User: The target is a DUF2599 domain-containing protein from Catenibacterium.

Target sequence: MDMLKASIKTYTYNEYFKSVKWITRKGVVSLSITPTSKLYGRTYNNANVLAVHAATAWSLLYKKHKSSSKWKNTASLEAQFNCHVIFAGPNKTPWNIEPHRTETNWAIVVKNFCNP

Starting nanobody, numbered sequentially along the chain: QVQLQESGGGLVQAGGSLRLSCAASGNTDSILLVGWYRQAPGKERELVASIAINGNTMYADSVKGRFTISRDNAKNTVYLQMNSLKPEDTAVYYCAALVNPSFRRPGLGDKDMDYWGQGTQVTVSS

Structure prediction before any mutation:
């Protein structure tokens, strides 16, 4: 059990995400995510608190978008999303996650700028 | 600042098991990921396993299915359970922590980690 998770007040979809749009660039489909500061590590100064918010935001994102015909390779999309939370943060937005990618090895995902 | 201390290394016969511990102190709330690395004599230090704050794990192909990384946040300790050990696993094992990630040059390699432990020797006899 994660007692910290149980005690943290989490937010709604619109409080975590300013914009989430399907886009296509040169034939590549992406879910283009613009987060709010509620998904930035520096907002909390505690990596465990960030992890709770990231997990909650991922669940909300998944629930809202999983039925799209464009959604596939959920494990890779989750790896891409979490990579952006940890490595990109506010320094590179929007966070683009790409359903055609299948890679889930985190070292590979990270090395490829969260889009393996 | 973060300090890391490995323990649990030693001599073990092939087929045996060891559990390594990486205890963190200092500004532990800043740690985003912990990795285990190993360096055999004359070889480069290589990533063995990592665990990120979000629970994501990664394993080198050479240890997949034999090694398990886990985290106990209450103790600020990351573990590496090493089963079915082979002589090829003989190395100094280091833990390392990522605190300041870079999107300009992202990675989980030797040069990307911010803090390192002093290492613990694992020797697997045939």
């Amino acid at each position: 059990m994660d007692m910290l998770k149980a005690s943290i007040k989490t937010y709604t979809y619109n409080e975590y995400f300013k914009s989430v749009k399907w886009i296509t660039r040169k034939g590549v489909v992406s879910l283009s995510i613009t987060p709010t500061s509620k998904l930035y590590g520096r907002t909390y100064n505690n990596a465990n608190v960030l992890a709770v918010h990231a997990a909650t935001a991922w669940s909300l994102l998944y629930k809202k978008h999983k039925s799209s015909s464009k959604w596939k390779n959920t494990a890779s999309l989750e790896a891409q999303f979490n990579c952006h939370v940890i490595f990109a943060g506010p320094n590179k937005t929007p966070w683009n996650i790409e359903p055609h990618r299948t890679e889930t090895n985190w070292a590979i995902v990270v090395k490829n700028f969260c889009n393996p | 600042q973060v300090q890391l201390q490995e323990s649990g290394g030693g001599l073990v016969q092939a087929g045996g098991s060891l559990r390594l511990s990486c205890a963190a102190s200092g500004n532990t709330d800043s740690i985003l990921l912990v990795g285990w690395y190993r360096q055999a004599p004359g070889k480069e230090r290589e990533l063995v396993a990592s665990i990120a704050i979000n629970g994501n794990t990664m394993y080198a192909d050479s240890v997949k299915g034999r090694f398990t990384i886990s985290r106990d946040n209450a103790k600020n300790t990351v573990y590496l359970q090493m089963n079915s050990l082979k002589p090829e696993d003989t190395a100094v094992y280091y833990c390392a922590a990522l605190v300041n990630p870079s999107f300009r040059r992202p990675g989980l390699g030797d040069k990307d980690m911010d803090y390192w432990g002093q290492g613990t020797q694992v020797t697997v006899s045939s």

Expert: All the structures and binding outcomes here are computed predictions, not measurements.

User: What would you expect from P101A in the binder?

Expert: Expect much weaker binding, so the starting design remains the baseline. P101 sits in CDR3 and rests against target F87. With alanine, the binder has no reliable predicted placement. The proline ring probably supplies both a nonpolar contact and a constraint on the loop's shape.

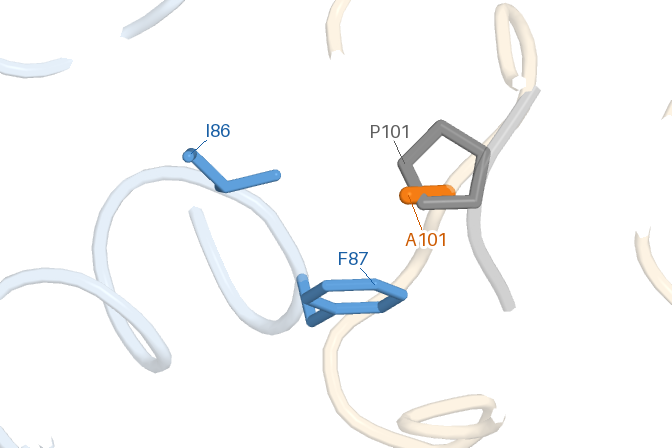
P101A overlaid on the earlier pose near target I86 and F87, with the old side chain gray, the new one orange and target residues blue. In every panel, a dashed line is a polar contact in that particular model; a bond that most other predictions lack is treated as absent in the text.

User: Explain briefly how F103W changes binding.

Expert: It boosts predicted binding, and this variant becomes the baseline. F103 in CDR3 touches target F87, A88, K92 and F113. Tryptophan keeps these and reaches target C114, while binder L32 picks up target A47. The broader ring seems to cover this largely nonpolar patch more fully.

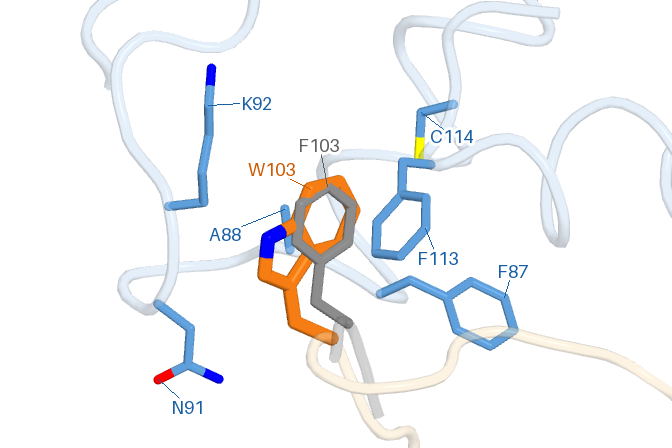
F103W with target F87, A88, K92, F113 and C114.

User: If L33I is the only difference from the baseline, does binding stay the same?

Expert: Yes, it is predicted to stay about the same, so the mutation is not kept. L33 in CDR1 only grazes target W106, whereas isoleucine lies against both that ring and target F87. The added contact brings no clear benefit here.

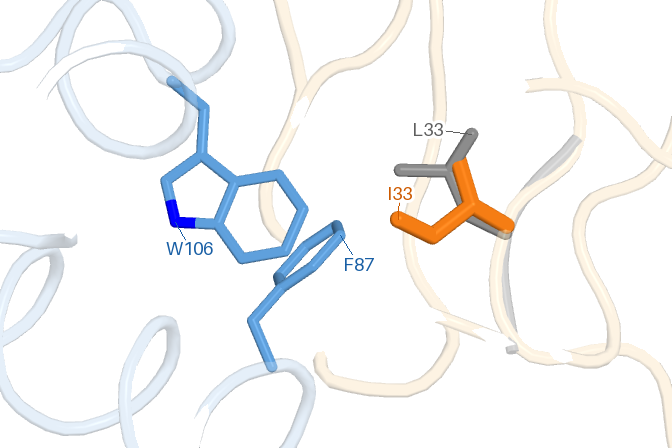
L33I with target F87 and W106.

User: Is M58G worth synthesizing if I want tighter binding?

Expert: Likely yes: predicted binding improves, and G58 joins the baseline. M58 in CDR2 leans on target W106 and A107, while glycine only brushes target N105 and W106. However, the backbone of binder T57 now hydrogen-bonds to that of target W106, and the backbone of binder Y59 to target N105. Framework N73 also gains a hydrogen bond to target N48. Removing the side chain plausibly lets this strand move close enough to pair with the target.

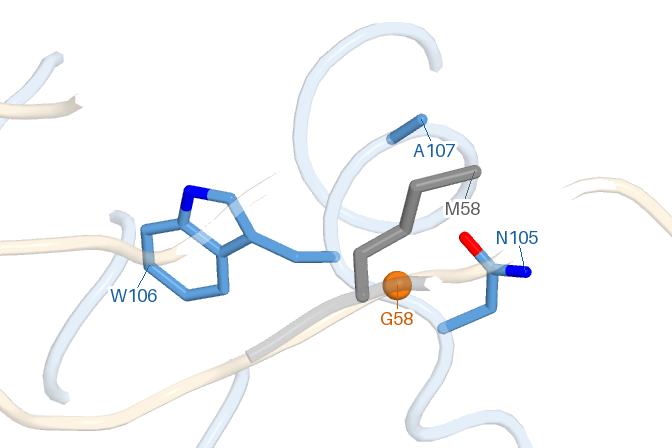
M58G with target N105, W106 and A107.

User: Does N56H tend to improve or spoil binding?

Expert: It seems to do neither in the predictions, so N56 stays. This CDR2 asparagine hydrogen-bonds to target N82 and touches target W106. Histidine does both and also meets target E78 and A79, but the bond from binder N73 to target N48 disappears. The gains and the loss may cancel.

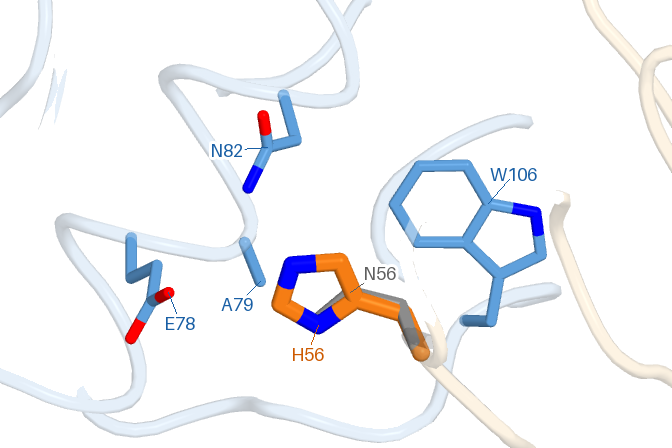
N56H with target E78, A79, N82 and W106.

User: What should I expect from P106S?

Expert: Expect far weaker binding, so the baseline keeps P106. This CDR3 proline sits against target V110 and F113. Serine makes no lasting contact, and a new one between binder L108 and target V110 does not make up the difference. A small polar side chain probably suits this hydrophobic surface poorly and may loosen the loop.

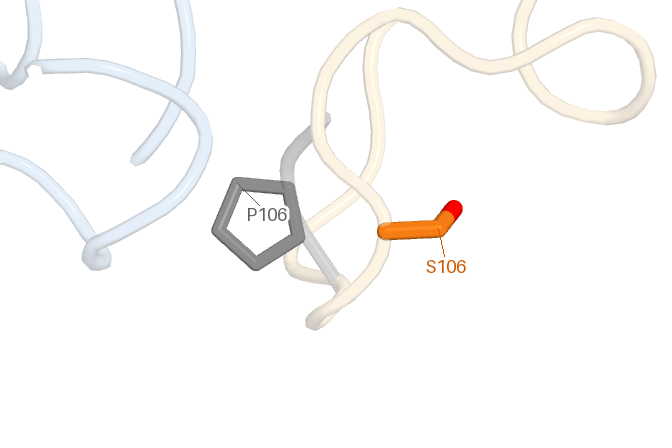
P106S, with the earlier binder overlaid on the new pose and no target residue near enough to draw.

User: What does L108G do?

Expert: It sharply erodes predicted binding and is dropped. L108 in CDR3 contacts target A107, and with glycine the modelled complex has no dependable arrangement. So modest a contact hardly explains so large a loss. Leucine may also brace the loop, which glycine would leave more flexible.

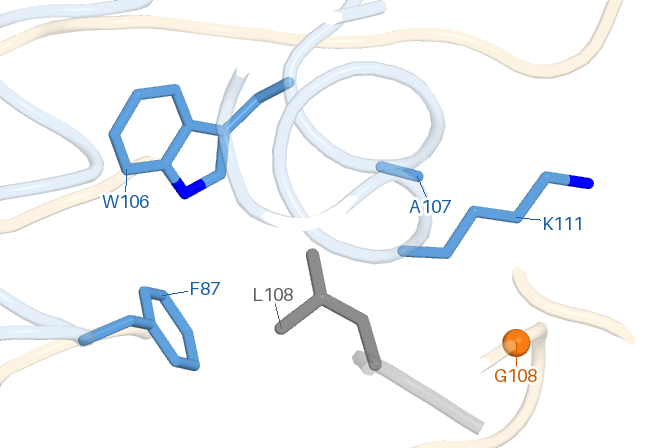
L108G overlaid on the earlier pose, with target F87, W106, A107 and K111.

User: With A52L as the only change, does binding remain the same?

Expert: No, it is predicted to fall steeply, and A52 stays. This CDR2 alanine touches target W106. Leucine adds target I86, but binder D29 loses its hydrogen bond to target N46, binder N54 loses contact with target N82, and binder N56 with target W106. The extra bulk appears to push neighboring residues out of place.

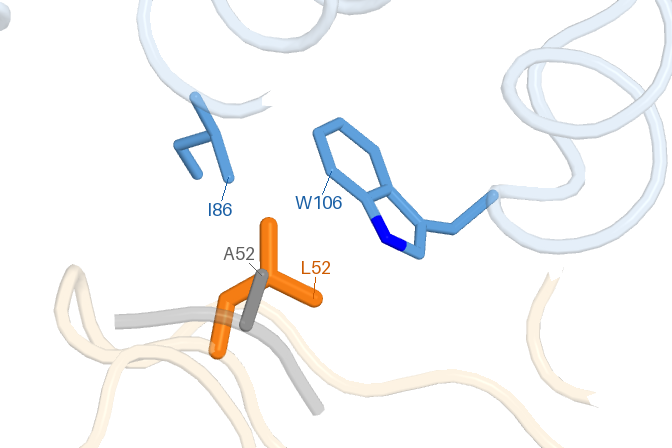
A52L with target I86 and W106.

User: Is a variant with both L33I and N54L worth making?

Expert: Likely yes: it is predicted to bind better, and both mutations enter the baseline. N54 in CDR2 touches only target N82, while leucine also reaches A51, A54 and I86 on the target's helices. I33 adds target F87 to its contact with W106, and binder N56 now packs against target N82.

L33I alone makes little difference on an earlier baseline, which points to leucine filling a nonpolar patch as the main cause. N54L is not tried alone, though, so the two may cooperate.

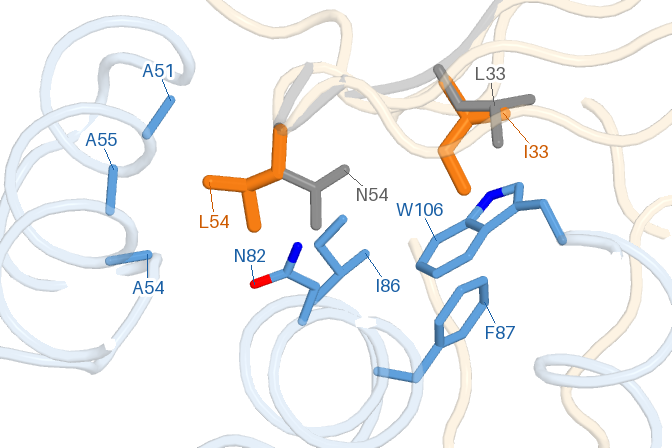
N54L and L33I with target A51, A54, N82, I86, F87 and W106.

User: Does L54F help or hurt?

Expert: Neither, by the predictions, so L54 stays. Phenylalanine keeps leucine's partners and adds target V85. Binder I33 gains target I86, while binder N56 loses its packing against target N82. The patch accepts a ring, but leucine apparently already provides most of the available benefit.

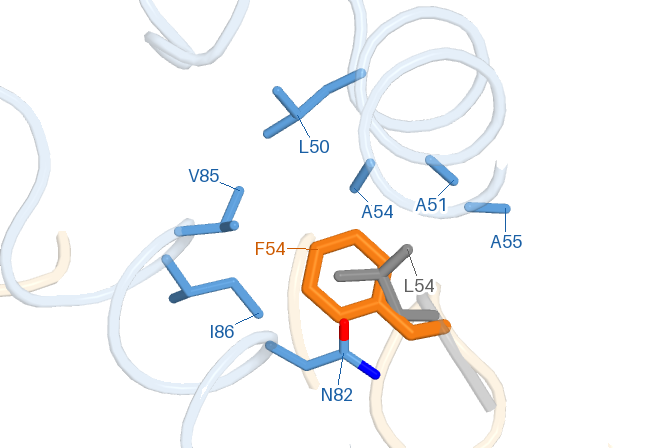
L54F with target A51, A54, N82, V85 and I86.

User: What would you expect if L32Q is applied?

Expert: Expect roughly unchanged binding, with L32 retained. This CDR1 leucine lies against target A47 and I86, whereas glutamine only skims those residues and target L50. Since that packing can fade at little cost, the position probably contributes little.

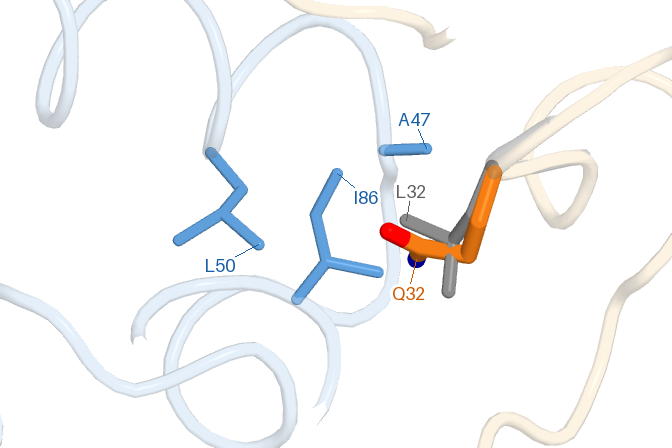
L32Q with target A47, L50 and I86.

User: Explain briefly what A52Y does to binding.

Expert: It greatly erodes predicted binding, so the baseline stands. Tyrosine extends alanine's contact with target W106 to target N82 and I86. Meanwhile binder I53 loses its packing with target N48, binder L54 with target I86, and binder N56 with target N82. Like leucine at this position, it seems to take space that the rest of CDR2 needs.

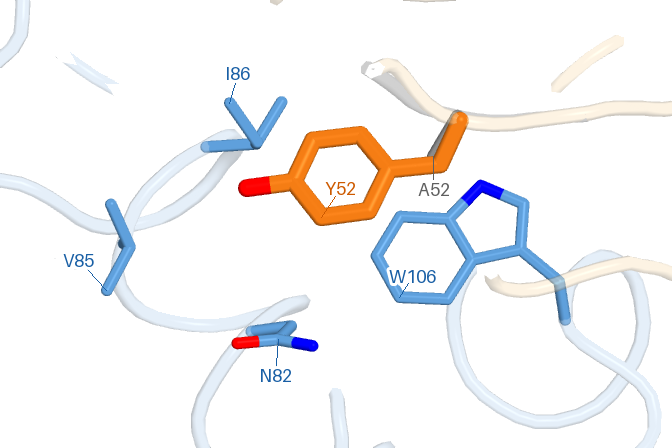
A52Y with target N82, V85, I86 and W106.

User: If only I33W differs, is binding the same?

Expert: No, it is predicted to decrease, and I33 is retained. Isoleucine touches target F87 and W106, but tryptophan keeps only W106, although binder L108 gains target W106 and V110. Leucine and isoleucine both serve at position 33, so the trouble is probably the ring's bulk more than the missing F87 contact.

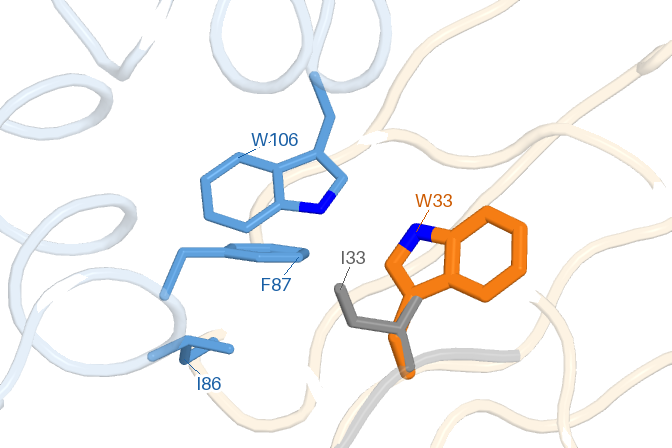
I33W with target I86, F87 and W106.

User: Is Y59F worth synthesizing for tighter binding?

Expert: Probably not; predicted binding looks unchanged, and Y59 stays. This CDR2 residue hydrogen-bonds to target N105 through its backbone, and phenylalanine does the same. That is likely why the hydroxyl is dispensable.

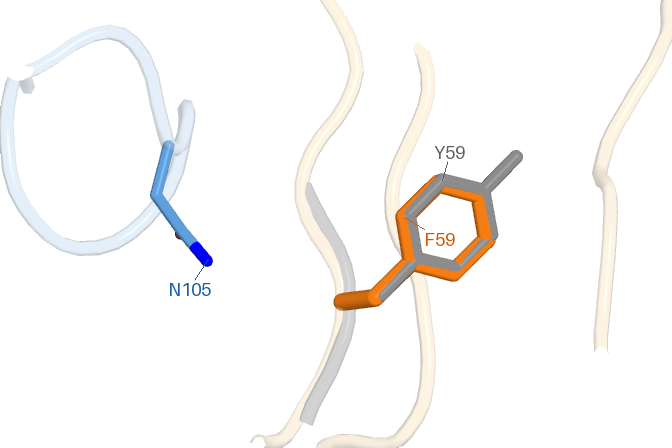
Y59F with target N105.

User: Do T57I and L98I together improve or spoil binding?

Expert: They are predicted to do neither, and are not carried forward. In CDR2, I57 keeps threonine's backbone hydrogen bond with target W106, which needs no side-chain atoms. In CDR3, L98 rests on target F87 while isoleucine hardly reaches it, and binder L108 gains target V110. Both mutations may be harmless, or their effects may offset each other.

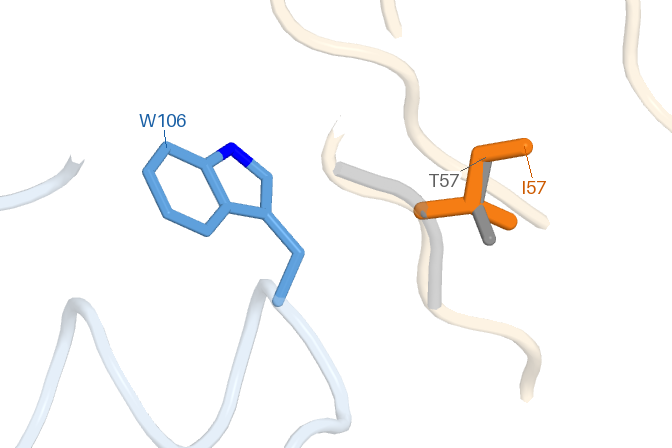
T57I with target W106.

User: What would you expect from A52P combined with W103Y?

Expert: Expect much weaker binding, so neither is kept. P52 still touches target W106, as alanine does. Y103 keeps target F87 but trades A88, K92, F113 and C114 for R42 and N91. Binder I33 gains target I86 and binder L108 gains target V110. However, binder L32 loses target I86, binder N56 stops packing against target N82, and binder N73 loses its hydrogen bond to target N48.

Proline may distort CDR2, or tyrosine may draw CDR3 toward more polar partners. This variant cannot separate the two.

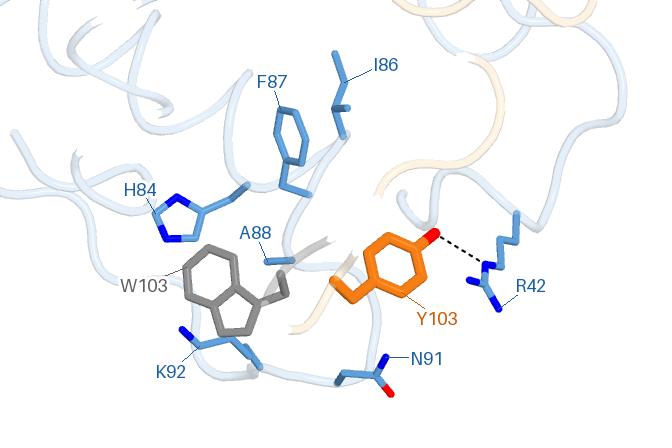
W103Y with target R42, F87, A88, N91 and K92.

User: Which design is best overall?

Expert: The one carrying L33I, N54L, M58G and F103W. It is predicted to bind far better than the start, with a confidently modelled interface.

Final sequence: QVQLQESGGGLVQAGGSLRLSCAASGNTDSILIVGWYRQAPGKERELVASIAILGNTGYADSVKGRFTISRDNAKNTVYLQMNSLKPEDTAVYYCAALVNPSWRRPGLGDKDMDYWGQGTQVTVSS

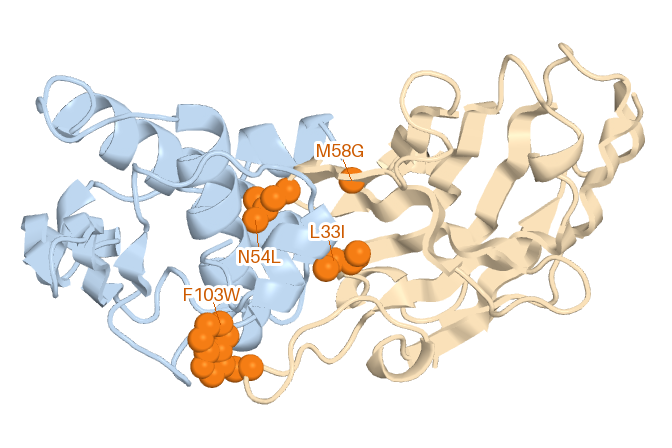
The final complex, with the target pale blue, the binder pale orange and side chains that differ from the start as orange spheres.

User: What does this target want from a binder?

Expert: The predictions favor nonpolar cover around target F87, V110 and F113, supplied by CDR3. That means a large aromatic ring at binder position 103, tryptophan over phenylalanine, along with P101, P106 and L108.

In CDR2, they favor leucine or phenylalanine at 54 against the target's helices, and small residues near target W106: alanine at 52 and glycine at 58. That glycine comes with backbone hydrogen bonds from binder positions 57 and 59 to target W106 and N105. In CDR1, a medium aliphatic side chain suits position 33, while 32 tolerates glutamine.

The predictions argue against bulk at binder position 52, tryptophan at 33, and replacing the CDR3 prolines or L108 with small, flexible residues. They favor added contacts only where these leave the neighboring ones in place.